# Side-chain replacements in a minibinder for the glycerol operon regulatory protein

Target, the glycerol operon regulatory protein or a domain of it: MTENDRDYIQSIERGFAVLTAFDEKNPNPSLADLAAETGLSRPAVRRILLTLQKLGYVTGNNSRWSLTPRVLSIGQHYSASHALTEAALPRLLEIAEQTHESASLGVLDGVDVVYAARVPVRRIMSINVSVGTRVPAYATSMGRALLAWAPTDIVDNVIANSTFDALTPTTITDEGAFHTALRVVREQGYALTSEELEDGLISLAAPVRDAGGSVVGVTACSTSAGRTTPEAFRTDVAPFLVEKANQLSADMGYRS

Starting binder, 87 residues: MSARVRRFLEFLREEAEEWGISEEVLQEALRTVRSDANFQAFIDSEEDPEKARFTARLALAFVQHYLEQGIPINPERVLRRLRKYRR

The two are predicted to dock like this:
């Protein structure tokens, strides 16, 4: 924390930390669970929970806590995400129909890609993500497609604040190699990753542009190495994925 | 209820089964169509059954999206998006 952070309200930071600590793995955490997850003392967490309960965002007792439906209202009126996600759904549906893989819309948030919309497929063994799921930008096709045309300061921020952990043997962990990968994306117009986030995962992503020409999202399609190869997936799917991303860009007002 | 509307409701069921759409989403989509005369008039205006099937699939996608986001299901909201999507 710098000396210029006098307007920073730590209690608000802590409040959001507790609120975001609820997840699918432990939807009804104890006070102790939340203290462990947030790194805050149990008395601090208790005060935050009682405040959030008074505001109507959580419910429970000293034993177990849960989110209330009021938390949905926090994100309900995010207008930029609404416009893009609603425009995306018809195009994602077309991708899912053609490829028989789930199609997703991703947006950049800090060093992560957030899934903003998806169209599921029947297959139980499909790559399973929900809206709001976060994946690291440095290790994903979506992250590369978002970053390939991003302003230098955005790219620098992702590089400086990403862990570059080797999530698999093929994860790019070197800054120079990452910049080379972004150049390849710019040259070909889409990103392909093979087993960089997770063993067996092959993913394609294509940029979606707004009226000003800025990349504001990506369409993505993922499959498994057991079903196809990276070369076959690129050949069979990338041209169609790029075409649908371009149509979505036009829907958003982009003139190419 | 017209024959085209009845067929559209069958498309909703068929597409939900084919694509693994939850029973909750399907029931909301069925209710949305059944409850709104403007929606039914929109369905009646489409003569091509393949376009109607795609429209049913798209309606399921919007209903699912709104449910996932906690956005109230409103026939006019869904219908406005379906009208806007024209090829």
């Amino acid at each position: 924390m710098t000396e210029n952070d006098r307007d920073y309200i730590q209690s608000i930071e802590r409040g959001f930390a507790v609120l975001t600590a609820f997840d699918e793995k432990n939807p009804n955490p104890s006070l102790a669970d939340l203290a462990a997850e947030t790194g805050l003392s149990r008395p601090a967490v208790r005060r935050i929970l009682l405040t959030l309960q008074k505001l109507g965002y959580v419910t429970g007792n000293n034993s177990r806590w849960s989110l209330t439906p009021r938390v949905l209202s926090i994100g309900q009126h995010y207008s930029a995400s609404h416009a893009l996600t609603e425009a995306a759904l018809p195009r994602l549906l077309e991708i899912a129909e053609q490829t028989h893989e789930s199609a997703s819309l991703g947006v950049l948030d800090g060093v992560d890609v957030v899934y903003a919309a998806r169209v599921p497929v029947r297959r139980i063994m499909s790559i399973n993500v929900s809206v709001g799921t976060r994946v690291p930008a440095y290790a994903t096709s979506m992250g590369r497609a978002l970053l390939a045309w991003a302003p230098t300061d955005i790219v620098d921020n992702v590089i400086a604040n990403s862990t570059f952990d080797a999530l698999t043997p093929t994860t790019i962990t070197d800054e120079g190699a990452f910049h080379t990968a972004l150049r390849v994306v710019r040259e070909q117009g889409y990103a392909l990753t093979s087993e960089e986030l997770e063993d067996g995962l092959i993913s394609l992503a294509a940029p979606v542009r707004d009226a000003g020409g800025s990349v504001v999202g990506v369409t993505a399609c993922s499959t498994s190495a057991g079903r196809t190869t990276p070369e076959a997936f690129r050949t069979d799917v990338a041209p169609f994925l790029v075409e649908k991303a371009n149509q979505l860009s036009a829907d958003m007002g982009y003139r190419s | 209820m017209s024959a085209r509307v009845r067929r559209f409701l069958e498309f909703l069921r068929e597409e939900a089964e084919e694509w693994g759409i939850s029973e909750e989403v399907l029931q909301e989509a069925l209710r949305t169509v059944r409850s709104d005369a403007n929606f039914q008039a929109f369905i009646d205006s489409e003569e091509d059954p393949e376009k109607a099937r795609f429209t049913a699939r798209l309606a399921l996608a919007f209903v699912q999206h709104y449910l996932e986001q906690g956005i109230p299901i409103n026939p006019e909201r869904v219908l406005r998006r379906l009208r806007k999507y024209r090829r």

The site centered on a helical stretch of the target from Thr85 to Glu97, where Leu89, Pro90 and Leu93 formed a nonpolar patch flanked by Glu86, Glu94 and Glu97. The binder laid its fourth helix across this patch, with its fifth alongside, while its first reached a target loop spanning Pro120 to Arg122.

Every structure and outcome here reflects a computer prediction of the interface, and none was measured in a laboratory. Each round altered the binder and was compared with the incumbent, the best design up to that point.

## 1. Phe54Pro

Phe54, in the binder's fourth helix, rested against target Leu93, Glu94 and Glu97. Replacing it with proline was predicted to impair binding. Proline kept no consistent contact with the target, and binder Arg87 lost its salt bridge to target Glu94. Losing the broad ring probably mattered, and proline can also disturb a helix.

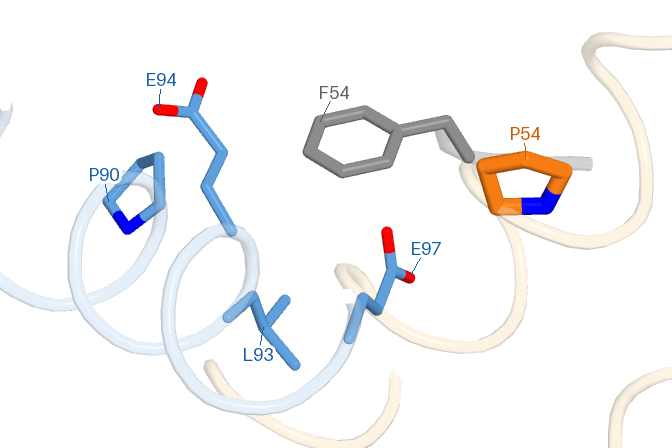
Phe54Pro with target Pro90, Leu93, Glu94 and Glu97, showing the old side chain in gray, the new one in orange and target residues in blue. The close-ups each come from a single predicted structure, whose polar contacts are dashed; the text counts only contacts that most of the models share.

## 2. Ala61Val

Further along that helix, Ala61 only grazed target Leu89. Valine here was predicted to be harmless, without offering a gain. It made fuller contact with Leu89, a reminder that extra contact need not improve a design. The starting binder remained the incumbent.

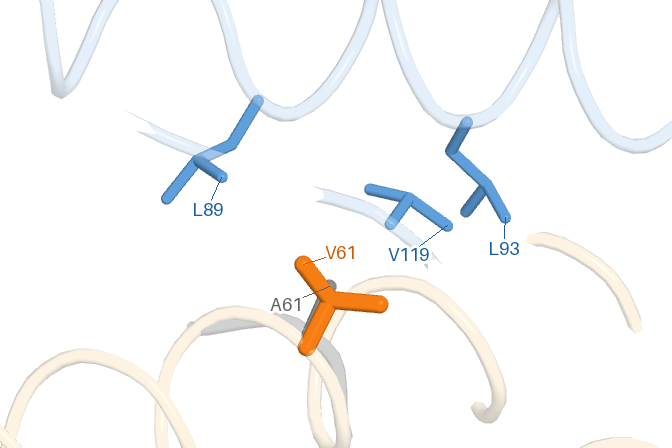
Ala61Val beside target Leu89, Leu93 and Val119.

## 3. Leu58Ile + Tyr85Trp

Leu58, in the fourth helix, lay against target Pro90 and Leu93, while Tyr85, in the fifth, also touched Pro90. Predicted binding was stronger with the pair, which entered the incumbent.

Ile58 preserved leucine's contacts. Trp85 stayed against Pro90 and added a hydrogen bond to target Glu94, although the binder's first helix lost some contacts. Tryptophan plausibly suited this border between nonpolar and acidic surface, since its large ring carries a hydrogen-bond donor. Neither replacement was tested alone, so the credit could not be assigned.

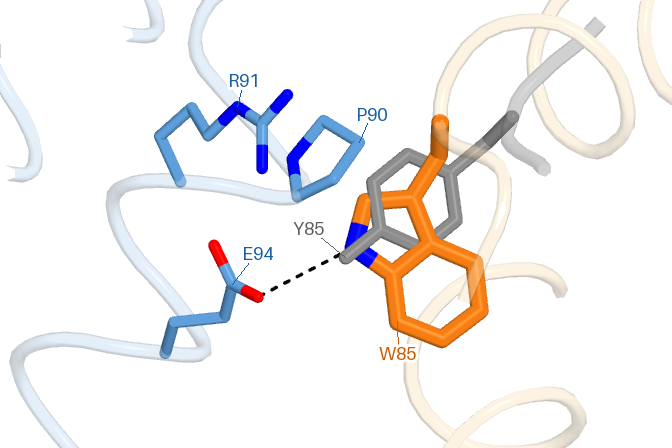
Tyr85Trp near target Pro90, Arg91 and Glu94.

## 4. Phe54Arg

Arginine took the place of the ring that covered target Leu93, Glu94 and Glu97. Predicted binding became much weaker. Arg54 formed salt bridges with both glutamates but gave up Leu93, and binder Trp85 lost its hydrogen bond. Exposed salt bridges compete with water, and these apparently could not repay the lost nonpolar packing.

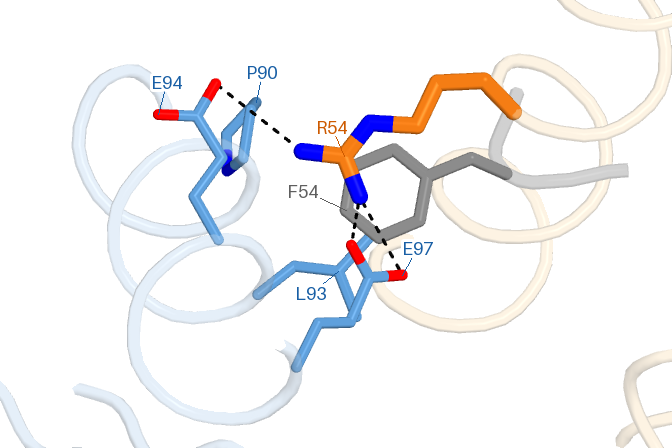
Phe54Arg with target Pro90, Leu93, Glu94 and Glu97.

## 5. Arg81Gln

Arg81, in the fifth helix, leaned on target Glu86 and formed a salt bridge with it. Glutamine was predicted to be harmful. It still touched Glu86, now through a neutral hydrogen bond, while binder Tyr66 lost its packing there and Trp85 its bond to target Glu94. A shorter, uncharged side chain may have supported this region less well.

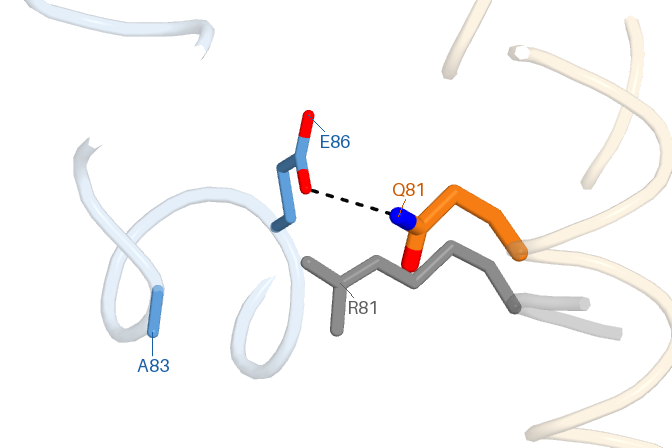
Arg81Gln beside target Ala83 and Glu86.

## 6. Arg81Asp

The same arginine, paired with target Glu86, was changed to aspartate. This was predicted to impair binding severely. The binder could no longer be placed reliably, so its new contacts were unknown. A short acidic side chain would likely both lose reach and repel Glu86.

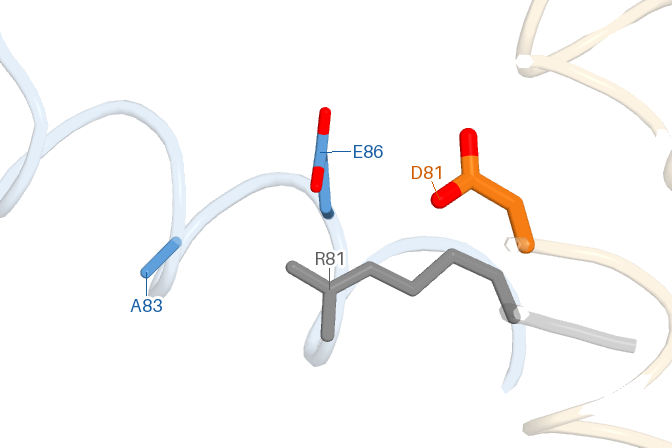
Arg81Asp beside target Ala83 and Glu86.

## 7. Glu68Tyr

Glu68, late in the fourth helix, made only glancing contact with target Leu72. With tyrosine, predicted binding was far weaker. The ring reached target Val131, and binder Ala61 gained contact with target Leu93. These additions did not explain the decline.

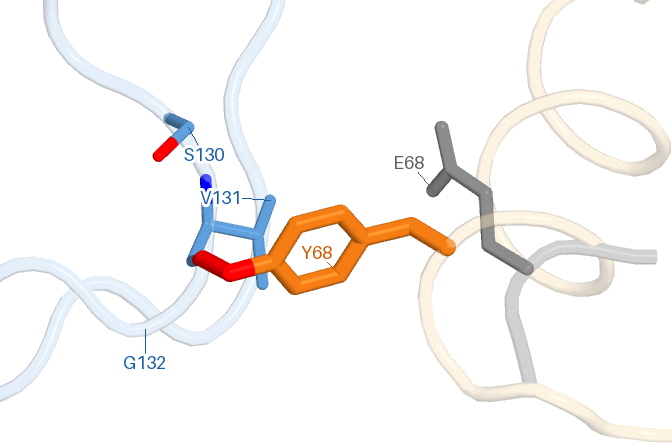
Glu68Tyr near target Ser130, Val131 and Gly132.

## 8. Phe54Tyr + Ile58Val

Both positions touched target Leu93, with Phe54 also meeting Glu94 and Glu97, and Ile58 meeting Pro90. Together the replacements were predicted to be very harmful. Tyr54 lost Glu94, the smaller Val58 lost Pro90, and binder Trp85 lost its hydrogen bond. Poorer coverage of the patch was a plausible cause, though either replacement could have been responsible.

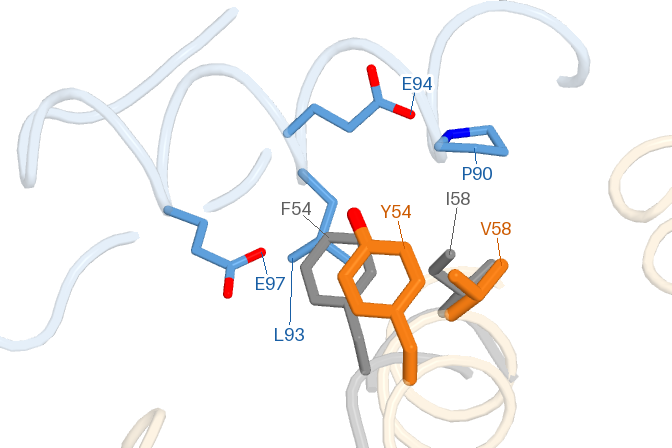
Phe54Tyr + Ile58Val with target Pro90, Leu93, Glu94 and Glu97.

## 9. Phe54Glu + His65Tyr

Phe54 sat over target Leu93, Glu94 and Glu97, and His65, further along the fourth helix, touched target Thr85 and Leu89. The combination left predicted binding weaker. Glu54 had no lasting contact, whereas Tyr65 kept histidine's partners and hydrogen-bonded to target His82. An acid facing glutamates was the likelier culprit, but the pairing hid tyrosine's own effect.

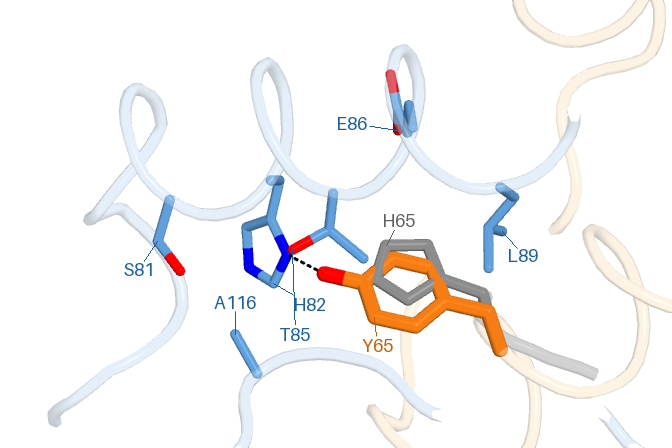
His65Tyr among target Ser81, His82, Thr85, Glu86, Leu89 and Ala116.

## 10. Lys84Arg + Arg87Lys

Lys84, in the fifth helix, brushed target Asp251, and the binder's terminal Arg87 lay near the similarly charged target Arg91. Predicted binding was essentially unchanged. Arg84 settled against Asp251 and hydrogen-bonded to its backbone, while Lys87 found no regular partner. These peripheral replacements preserved charge and seemed to matter little, so the incumbent stood.

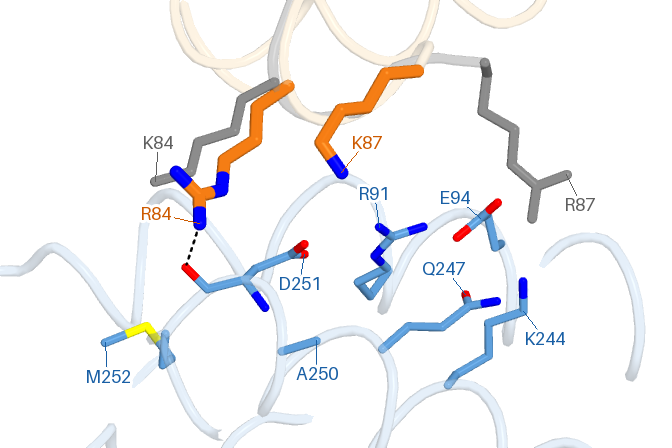
Lys84Arg + Arg87Lys with target Arg91, Glu94, Lys244, Gln247, Ala250, Asp251 and Met252.

## 11. Glu18Arg + Phe54Tyr

Glu18, in the first helix, formed a salt bridge with target Arg122, and Phe54 covered target Leu93, Glu94 and Glu97. This pair was predicted to impair binding sharply. Arg18 hardly met Arg122, as expected for like charges. Tyr54 again lost Glu94, and binder Trp85 again lost its hydrogen bond. The resemblance to round 8 cast suspicion on tyrosine's hydroxyl, but neither round isolated it.

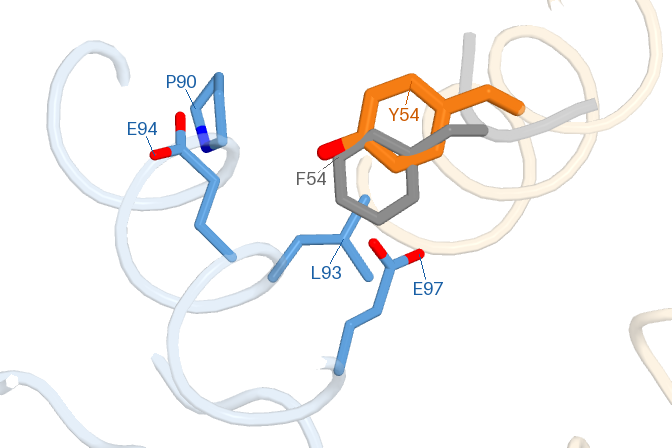
Phe54Tyr with target Pro90, Leu93, Glu94 and Glu97.

## 12. Arg81Tyr

Tyrosine replaced the arginine that formed a salt bridge with target Glu86. The replacement was predicted to be harmless and was not retained. Tyr81 hydrogen-bonded to Glu86 and lay against both it and target Ala87.

Positive charge was thus apparently dispensable here. Read alongside glutamine and aspartate, this suggested a need for a large side chain with a hydrogen-bond donor. Binder Trp85 lost its bond to target Glu94 here too, so that loss alone was a poor guide to outcome.

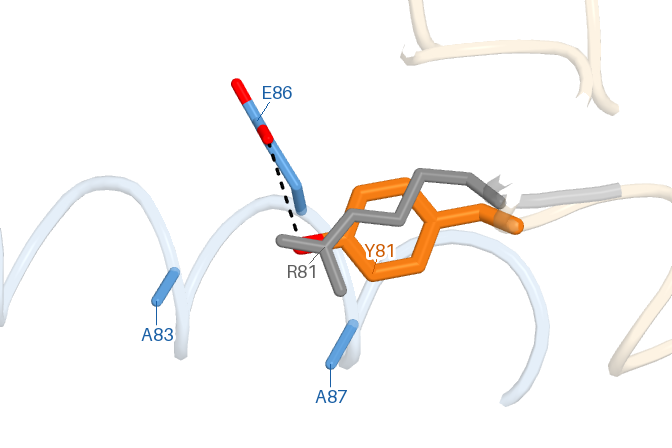
Arg81Tyr beside target Ala83, Glu86 and Ala87.

## 13. Phe62Leu

Phe62, in the middle of the fourth helix, contacted target Glu86, Leu89 and Pro90. Leucine was predicted to improve binding and joined the incumbent. It kept Glu86 and Leu89 but released Pro90. Meanwhile, binder Gln69 reached target His82, and binder Arg81 gained contact with target Ala87 and a hydrogen bond to the backbone of Ala83. A smaller but still substantial nonpolar side chain may have let its neighbors settle closer.

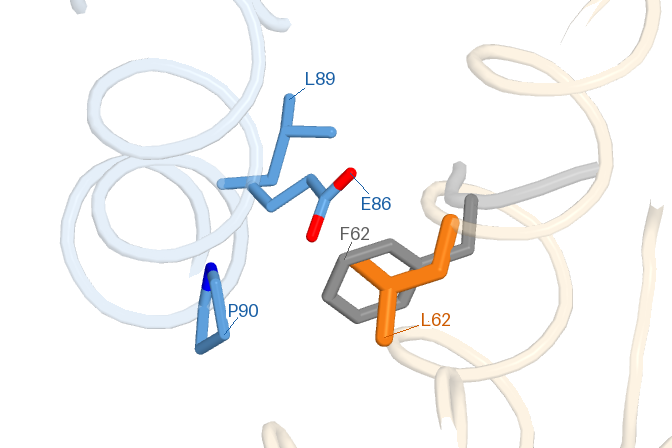
Phe62Leu against target Glu86, Leu89 and Pro90.

## 14. Phe54Leu

Leucine was next tried in place of the ring against target Leu93, Glu94 and Glu97. Here it was predicted to be harmful. Leu54 only skimmed Leu93 and Glu94. Nonpolar character alone seemed insufficient at a position that probably needed phenylalanine's reach and flat face.

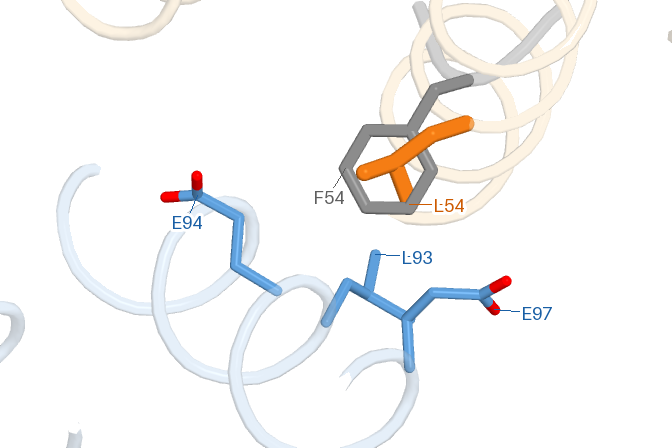
Phe54Leu with target Leu93, Glu94 and Glu97.

## 15. His65Phe

His65 lay against target Thr85 and Leu89. Phenylalanine made predicted binding stronger and was carried forward. It kept those contacts and added target Glu86, although binder Arg81 lost its backbone hydrogen bond to target Ala83. A larger, less polar ring probably covered Leu89 and its surroundings better.

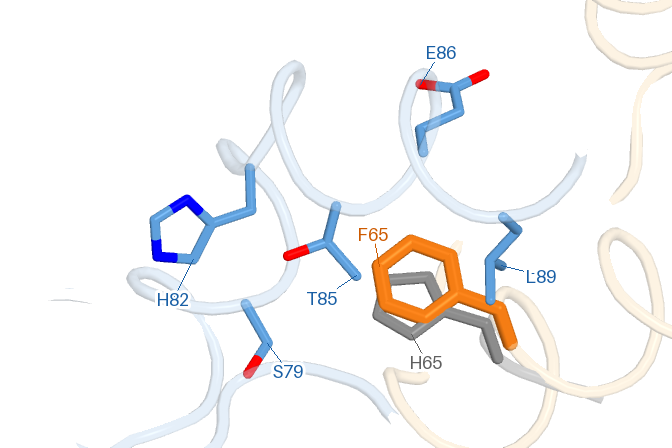
His65Phe among target Ser79, His82, Thr85, Glu86 and Leu89.

## 16. Phe65Ile

The new Phe65, spanning target Thr85, Glu86 and Leu89, was changed to isoleucine. Predicted binding fell steeply, and the binder's position became too uncertain for contacts to be read. Isoleucine is also nonpolar, so the missing quality was probably the ring's shape and reach.

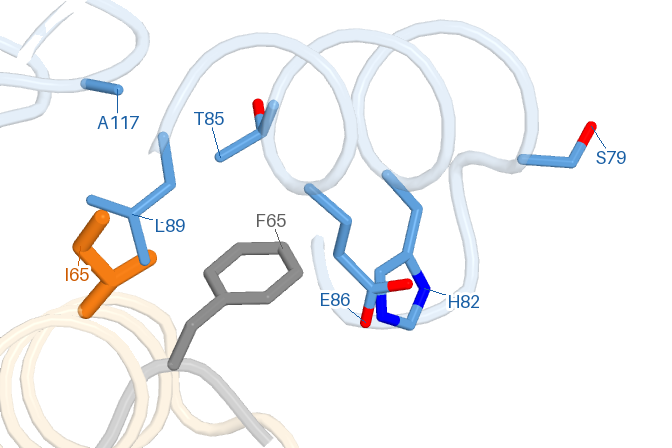
Phe65Ile among target Ser79, His82, Thr85, Glu86, Leu89 and Ala117.

## 17. Leu62Thr

In the incumbent, Leu62 rested against target Glu86. Threonine was predicted to be severely harmful, and no dependable bound arrangement emerged. Small, polar and branched close to the backbone, it may have underfilled the space and weakened the helix. Shrinking this position apparently helped only up to a point.

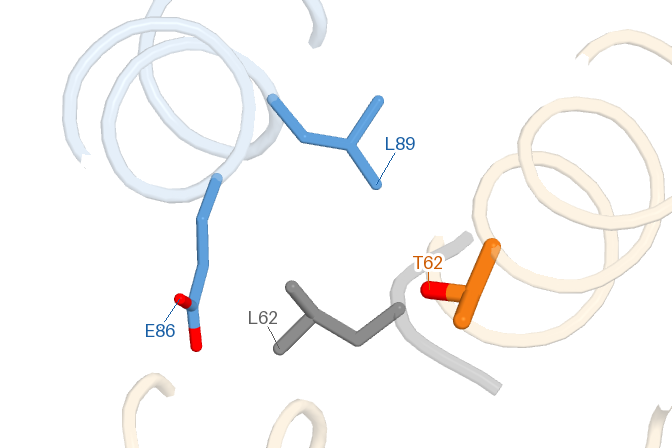
Leu62Thr beside target Glu86 and Leu89.

## What this target wants from a binder

The best design came from round 15 and combined Leu58Ile + Phe62Leu + His65Phe + Tyr85Trp. Its interface was modelled with confidence, and its predicted binding was much stronger than the starting binder's.

Final binder: MSARVRRFLEFLREEAEEWGISEEVLQEALRTVRSDANFQAFIDSEEDPEKARFTARIALALVQFYLEQGIPINPERVLRRLRKWRR

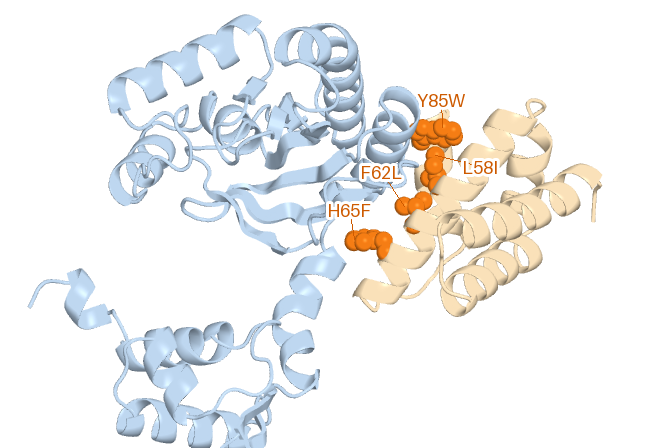
The whole final complex, with the target in pale blue, the binder in pale orange and side chains that differ from the start as orange spheres.

The predictions favored a well-fitted nonpolar face on the binder's fourth helix. That meant phenylalanine at 54 over target Leu93, leucine at 62 beside target Glu86, and phenylalanine at 65 over target Thr85 and Leu89. Binder Ile58 and Trp85, favored as a pair, covered target Pro90 and reached Leu93 and Glu94, respectively.

Around this core, they favored a large hydrogen-bond donor at binder position 81, with arginine and tyrosine performing similarly. In the final model, binder Tyr66 and Arg77 also engaged target Glu86, while binder Glu18 and Trp19 held the loop around target Arg122, though none was varied alone.

The predictions argued against every tested departure from Phe54, even one that supplied salt bridges, although tyrosine and glutamate appeared there only in pairs. They also disfavored threonine at 62, isoleucine at 65, tyrosine at 68, and glutamine or especially aspartate at 81. Despite the acidic rim of this site, side-chain shape over its nonpolar patch appeared to count for more than added charge pairs.